User: Which surface does this 80-residue minibinder cover on its target, a phospholipase A2 domain-containing protein from Bacillaceae?

Target: MPVWGNWCGPGHGGGVPKDKLDSLCMTHDLCYKVKGYFNCGCDKALVAGITAALPFIKSDEKRAALAVAAYFSIAPCKK

Starting binder: MSKEKKKRLTRELAKIMKKYAENLNTEEVYEELLEIVDDDDLSDEEVAELMQLFGAVLIAYLDNGGIDPEELAELALALV

Structure prediction before any mutation:
């Protein structure tokens, strides 16, 4: 699983998100808390959010964003 | 959800983000999100919409910092 910023990666997050990708990961973490861990809807929403934000993301953040989107596009999830 | 409901909830989310930026209390954010879900009786699809709106609020906050919640909500709504 890719690691980025305060919120993208295993474990609980913390702090203000560092960038756009980190913000999307924060909302994904919160989505899991609200709907249940590994919820498929949360994963699809994260991938959709990254896709929409991608034109505004550059450099290393973009590589990380693509890695996160790729991971959650194929990750097993719960309905 | 309706445009009026989105606008109202986005203002609530903007207030939540401003408070979070001051105290970094993740558990409080979670509790406040659950209150919104319960108070408005949000469906599973509406919860997903709420999370998308919150993502937009976070992104707008990063770009604009300490503007008031009303302006932050307006910028967030323009992103979605």
């Amino acid at each position: 699983m890719p690691v980025w910023g305060n919120w993208c990666g295993p474990g609980h997050g913390g702090g203000v998100p560092k960038d756009k990708l980190d913000s999307l990961c924060m909302t994904h973490d919160l989505c899991y808390k609200v709907k249940g861990y590994f919820n498929c809807g949360c994963d699809k929403a994260l991938v959709a959010g990254i896709t929409a934000a991608l034109p505004f993301i550059k450099s290393d953040e973009k590589r990380a964003a693509l890695a996160v989107a790729a991971y959650f596009s194929i990750a097993p999830c719960k309905k | 959800m309706s445009k009026e409901k989105k606008k109202r909830l986005t203002r609530e989310l903007a207030k939540i983000m401003k408070k979070y930026a001051e105290n970094l209390n993740t558990e409080e954010v979670y509790e406040e999100l659950l209150e919104i879900v319960d108070d408005d009786d949000l469906s599973d699809e509406e919860v997903a919409e709420l999370m998308q709106l919150f993502g937009a609020v976070l992104i707008a906050y990063l770009d604009n910092g300490g503007i008031d919640p009303e302006e932050l909500a307006e910028l967030a709504l323009a992103l979605v």

Expert: It covers a helical face running from target K20 to K35, along with W7 and the loop around G15. Target M26, L30 and V34 offer nonpolar surface, with lysines at both ends. All structures and outcomes here are model predictions, and none comes from an experiment. Each mutant is compared with the parent sequence, meaning the best design up to that point.

User: Binder L33, in helix 2, rests against target L30. Would L33E be a predicted gain or loss for binding?

Expert: A loss. The mutant has no reliable modelled placement on the target, possibly because a charged carboxylate is a poor neighbor for leucine. The binder keeps L33.

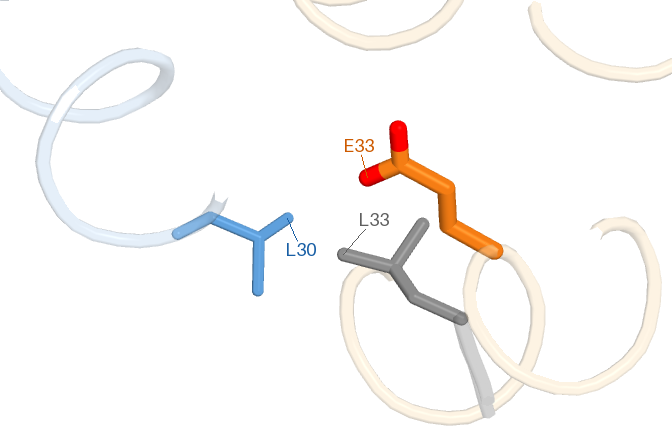
Binder L33E beside target L30, with the old side chain gray, the new one orange and target residues blue. Only one of the repeated predictions is pictured each time, with dashes for its possible hydrogen bonds; the description keeps to bonds found in a majority of the models.

User: In helix 3, binder A48 has no consistent partner, while L58 touches target S23 and M26. True or false: A48E with L58V is predicted to favor binding.

Expert: True, and both changes enter the parent sequence. Binder E48 forms a salt bridge with target K35, and V58 keeps the leucine's partners. Binder Y20, L33 and M51 gain contacts with target W7, V34 and L30 respectively, while binder F54 loses target T27. Charge pairing or a closer fit could be responsible, but neither change can be credited alone.

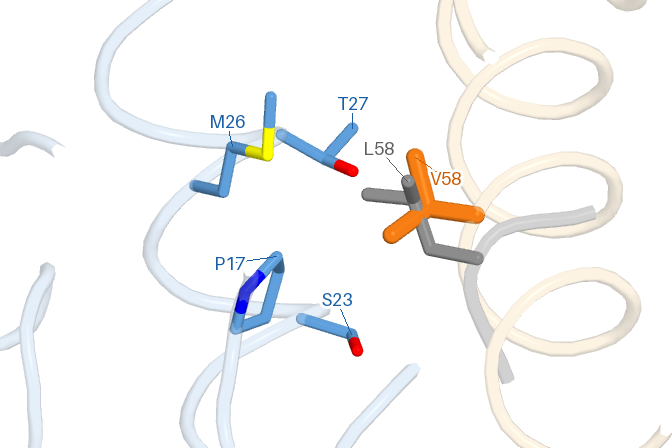
Binder L58V with target P17, S23, M26 and T27.

User: Binder L34, in helix 2, lies against target V34. Is the L34K mutant a weaker or stronger partner in the predictions?

Expert: Much stronger, it appears, and it becomes the parent sequence. The lysine makes no lasting target contact, though binder E27 gains a salt bridge with target K33. Lysine may suit a solvent-exposed edge, but its own contacts do not explain so large a gain.

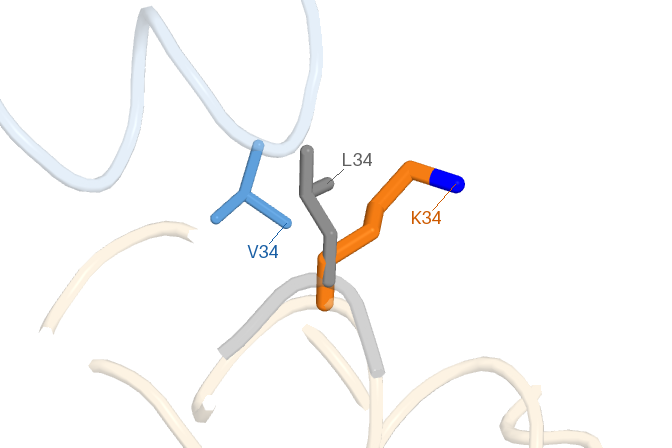
Binder L34K with target V34.

User: Binder Y20, in helix 1, hydrogen-bonds to the backbone of target G15 and touches G15 and M26. Binder D44, in helix 3, grazes target K35. Is Y20W with D44W a predicted improvement or regression?

Expert: A large regression, so neither is kept. Binder W20 spreads across target W7, G15, V16, P17 and M26 without the hydrogen bond, and binder W44 meets target V34. Among other shifts, binder T26 bonds to the target G15 backbone and binder E27 loses its salt bridge. The bulky rings may displace the binder, though this mutant cannot separate their effects.

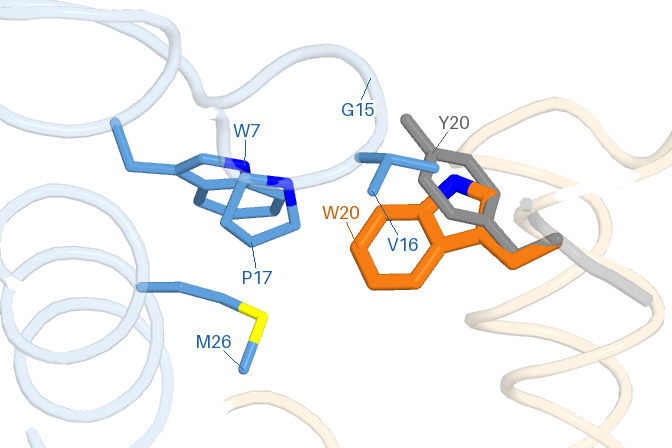
Binder Y20W with target W7, G15, V16, P17 and M26, the old binder laid onto the new pose.

User: Binder I59, in helix 3, contacts target K20 and L24. Would I59V be a gain or a loss for computed binding?

Expert: A loss, so isoleucine stays. Valine still touches target K20 but no longer reaches target L24. A new salt bridge from binder D63 to target K20 apparently does not make up for the shorter side chain.

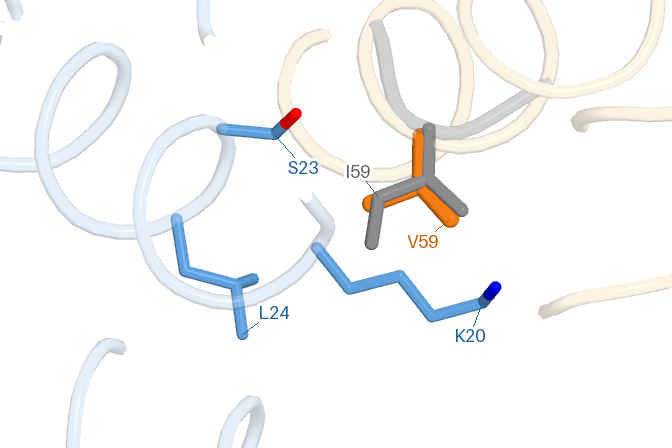
Binder I59V with target K20, S23 and L24.

User: Take that same isoleucine, against target K20 and L24. True or false: I59D would favor binding in the model.

Expert: False; predicted binding is about the same, and the parent sequence stands. Aspartate loses target L24 but forms a salt bridge with target K20 and a hydrogen bond to target S23. Binder M17, M51 and Y61 also gain contacts. The polar bonds plausibly compensate for the lost nonpolar contact.

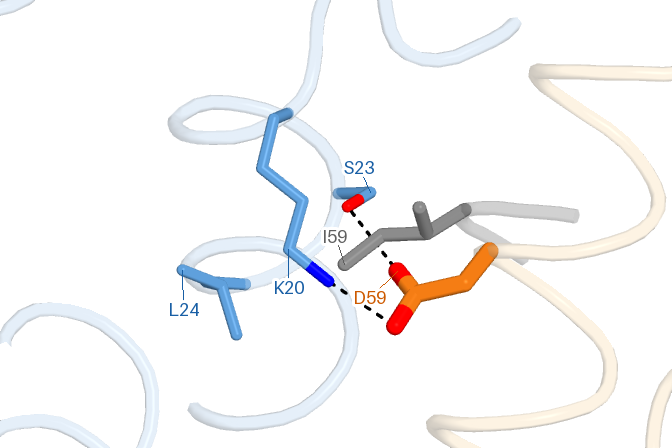
Binder I59D with target K20, S23 and L24.

User: Binder Y30, in helix 2, leans on target K33 and V34. Is the Y30R mutant expected to be a weaker or stronger partner?

Expert: Far weaker, it appears, and it is set aside. No dependable bound arrangement emerges. Arginine would bring positive charge near target K33, so repulsion is a likely cause.

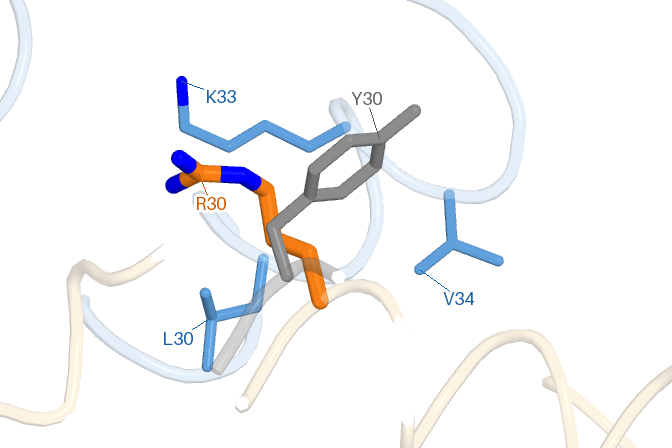
Binder Y30R with target L30, K33 and V34.

User: Y30F removes the hydroxyl from that ring beside target K33 and V34. In predicted binding, is it an improvement or a regression?

Expert: Neither; it performs on par and is not adopted. Phenylalanine keeps both partners, while binder E48 settles against target K35 and binder D63 pairs with target K20. The hydroxyl seems dispensable.

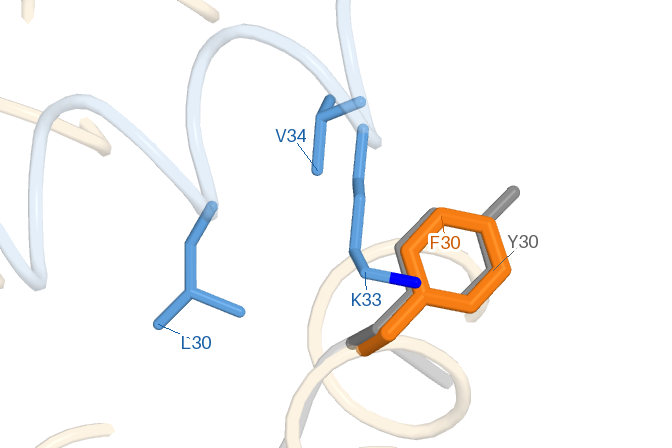
Binder Y30F with target L30, K33 and V34.

User: Binder V47, in helix 3, sits against target K35. Would V47E be a modelled gain or loss?

Expert: A large loss, so valine stays. Glutamate keeps the contact and even forms a salt bridge with that lysine, while binder F54 loses target M26. The contacts do not readily explain the result. Perhaps another acid near binder D44 and E48 costs more in repulsion and lost hydration than the bridge returns.

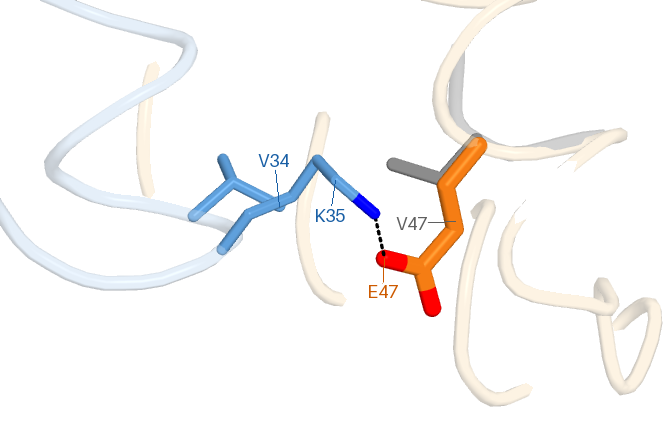
Binder V47E with target V34 and K35.

User: Binder T26, in helix 2, touches target W7. True or false: relative to the parent sequence, T26V is expected to favor binding.

Expert: False; it is predicted to disfavor binding greatly, and threonine is retained. The mutant cannot be placed on the target with confidence. Valine has nearly the same shape, which suggests that the hydroxyl matters, although the contact with target W7 does not show why.

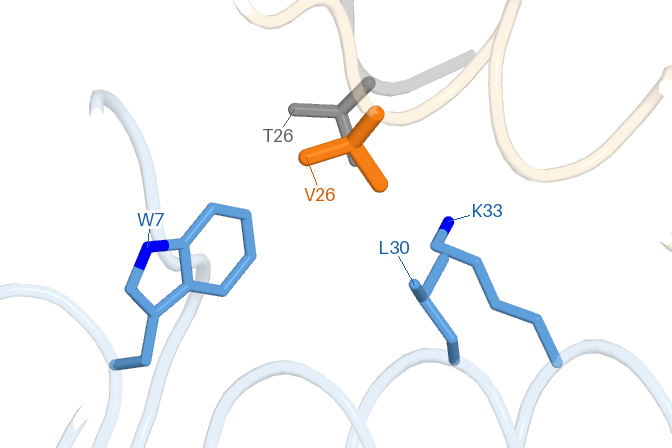
Binder T26V with target W7, L30 and K33.

User: Binder M51, in helix 3, nestles among target T27, L30 and C31. Is the M51I mutant a weaker or stronger predicted partner?

Expert: Much weaker, it appears, so methionine stays. Of those partners, isoleucine keeps only C31. Binder Y30 and L33 also lose target V34, and binder E27 loses its salt bridge. A shorter, branched side chain probably cannot follow this surface as flexible methionine does.

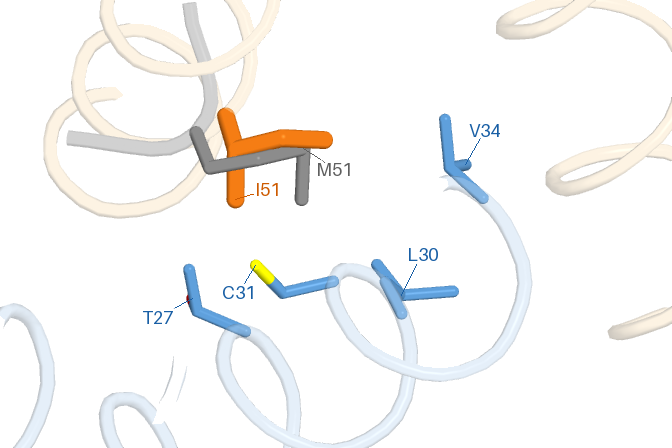
Binder M51I with target T27, L30, C31 and V34.

User: Binder D44 only brushes target K35. Is D44W by itself a computed improvement or regression?

Expert: A large regression, and it is dropped. The model finds no convincing placement. A small acidic residue may suit the area around target K35 far better than a bulky ring. Since this change alone is enough for a large predicted loss, the earlier double mutant says little about Y20W.

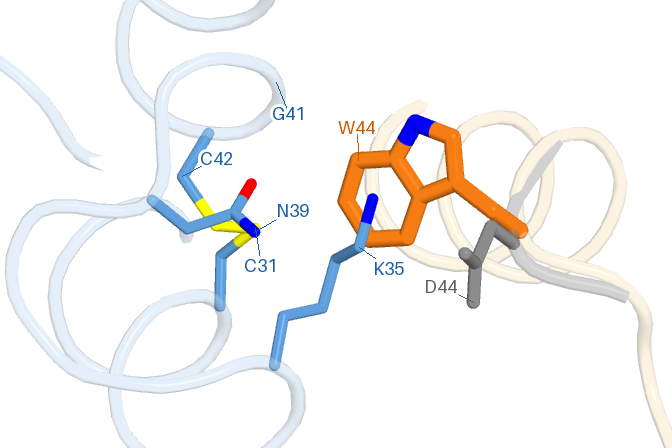
Binder D44W with target C31, K35, N39, G41 and C42, the mutant laid onto the earlier design's pose.

User: At the other end of helix 3, binder L62 touches target D19. Would L62P, together with D44N beside target K35, be a predicted gain or loss?

Expert: A large loss, and neither is carried forward. The bound arrangement is too uncertain to assign contacts. Proline could disrupt the helix, and asparagine removes a negative charge near a target lysine, so either or both may be responsible.

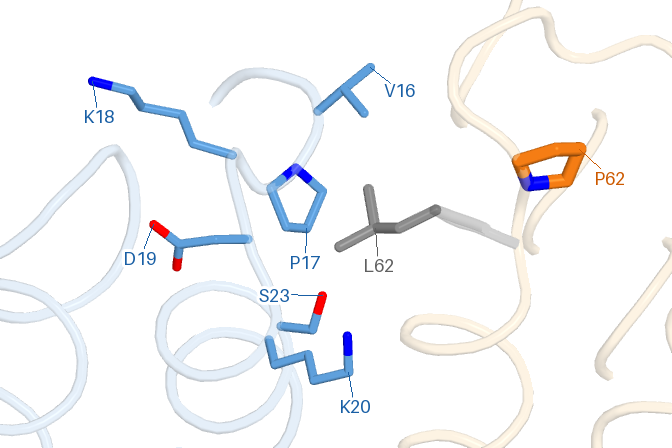
Binder L62P with target V16, P17, K18, D19, K20 and S23.

User: Return to binder M51, among target T27, L30 and C31. True or false: M51Y would favor modelled binding.

Expert: False; it is expected to disfavor binding, and the parent sequence stands. Tyrosine keeps target L30 and C31 but loses T27. Salt bridges form to target K20 and K35, yet binder T26, L33 and F54 lose contacts. The rigid ring probably fits this central site less well than methionine.

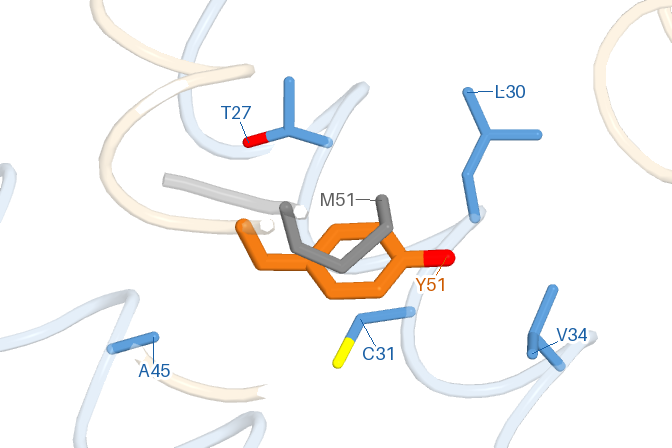
Binder M51Y with target T27, L30, C31, V34 and A45.

User: L62W replaces the binder leucine next to target D19. Is this mutant predicted to be a weaker or stronger partner?

Expert: Far weaker, it appears, so leucine remains. Tryptophan reaches target P17, K18 and D19, but binder L33 loses target V34 and binder F54 loses target M26. Extra bulk against the loop may shift the binder on the nonpolar face, outweighing the contacts it gains.

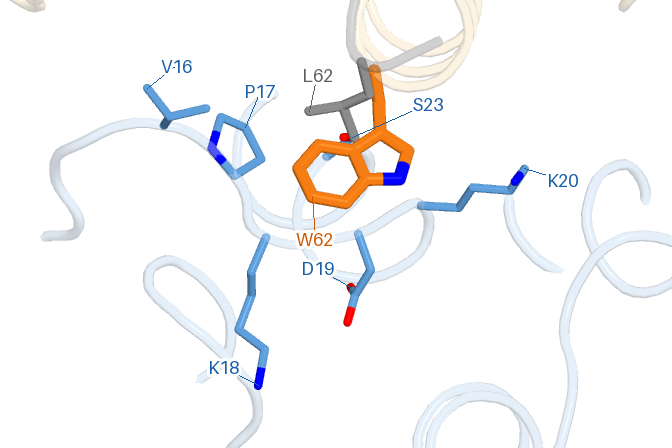
Binder L62W with target V16, P17, K18, D19, K20 and S23.

User: Binder Y30 still lies against target K33 and V34. Is Y30V a predicted improvement or regression over the parent sequence?

Expert: An improvement, and it is carried forward. Valine touches only target K33. Binder K34 now meets target V34, binder D44 forms a salt bridge with target K35, and binder Q52 reaches target A45, while binder T26, E27 and V29 give up contacts. A smaller, uncharged side chain may let the binder settle differently, which would fit the neutral result for phenylalanine and the poor one for arginine.

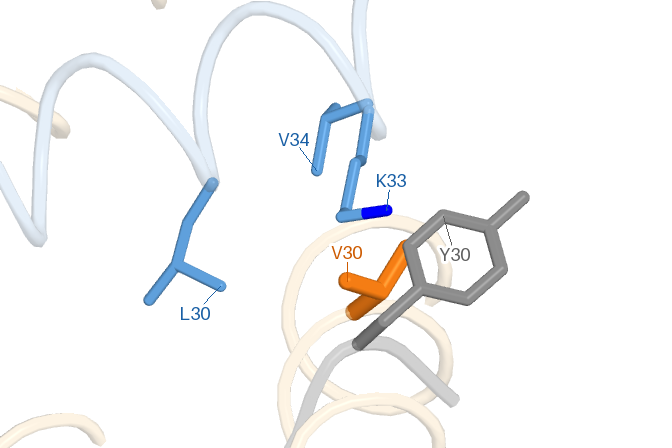
Binder Y30V with target L30, K33 and V34.

User: Binder E27, in helix 2, now lacks a regular partner, and F54, in helix 3, covers target T27 and L30. Would E27V with F54I be a computed gain or loss?

Expert: A large loss, so neither is kept. Binder V27 finds no stable contact, and I54 only skims the ring's former partners. Binder D44, E48 and Q52 lose their contacts with target K35, G41 and A45. Poorer central packing is a plausible cause, but removing the glutamate may also contribute.

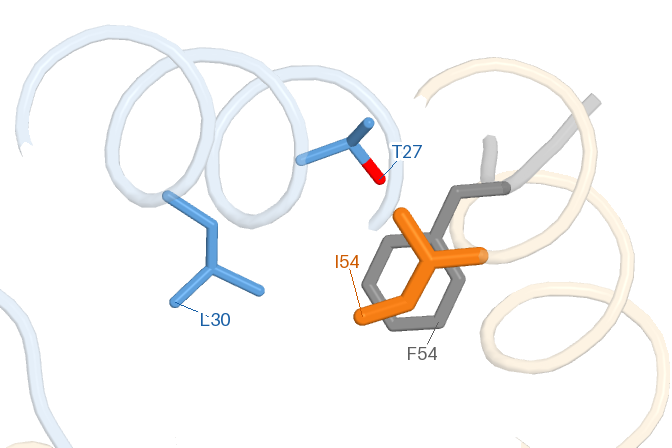
Binder F54I with target T27 and L30.

User: In helix 3, binder Q52 touches target A45, and binder I59 touches target K20 and L24. True or false: Q52L with I59T is predicted to favor binding.

Expert: False; the pair is predicted to disfavor it, and the parent sequence stands. Binder L52 has no persistent contact, while T59 trades the isoleucine's partners for a hydrogen bond to target S23. The salt bridge with target K35 passes from binder D44 to E48. Threonine may lack both isoleucine's reach and aspartate's compensating charge, though its effect cannot be separated from that of Q52L.

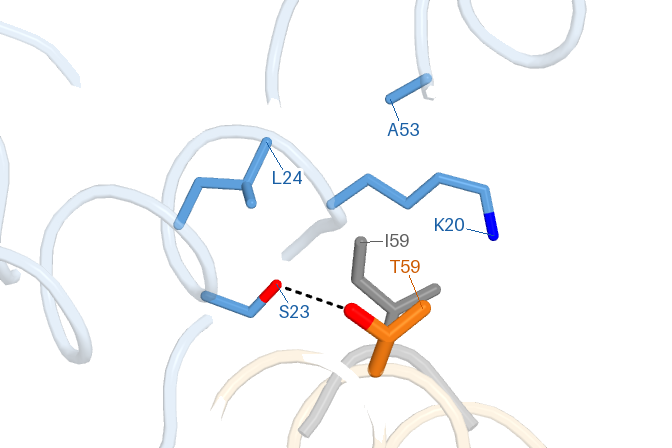
Binder I59T with target K20, S23, L24 and A53.

User: Which design comes out best overall?

Expert: The one carrying Y30V, L34K, A48E and L58V, which is predicted to bind far better than the start and has a confidently modelled interface.

Its sequence: MSKEKKKRLTRELAKIMKKYAENLNTEEVVEELKEIVDDDDLSDEEVEELMQLFGAVVIAYLDNGGIDPEELAELALALV

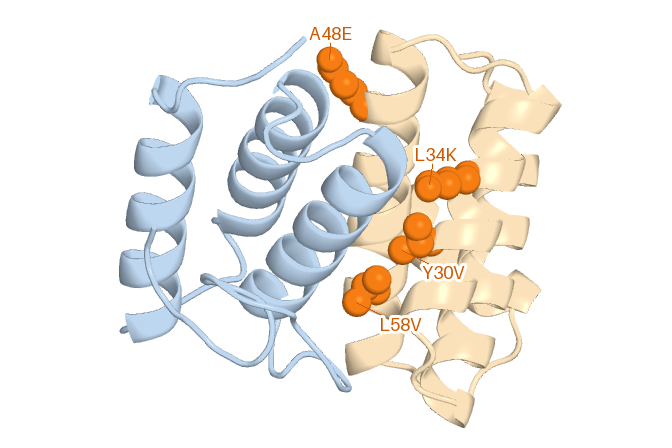
The whole final complex, with the target pale blue, the binder pale orange and side chains that differ from the start as orange spheres.

User: What does this target want from a binder?

Expert: The predictions favor a fitted nonpolar strip along binder helix 3. Flexible M51 and, less certainly, aromatic F54 cover the area around target T27 and L30, with binder V58, I59 and L62 continuing toward the target loop. Binder position 59 seems to need either isoleucine's reach or an acid that pairs with target K20.

Around target K35, they favor aspartate at binder position 44 and valine at 47, while E48 and V58 are supported only as a pair. In binder helix 2, they favor threonine at 26, a small uncharged residue at 30, leucine at 33 and lysine at 34. Binder Y20 hydrogen-bonds to the target G15 backbone, though its contribution is never isolated.

The predictions disfavor tryptophan at binder positions 44 and 62, isoleucine or tyrosine at 51, valine at 26 or 59, arginine at 30, and glutamate at 33 or 47. On this surface, an added contact or salt bridge appears to help only when the surrounding fit is preserved.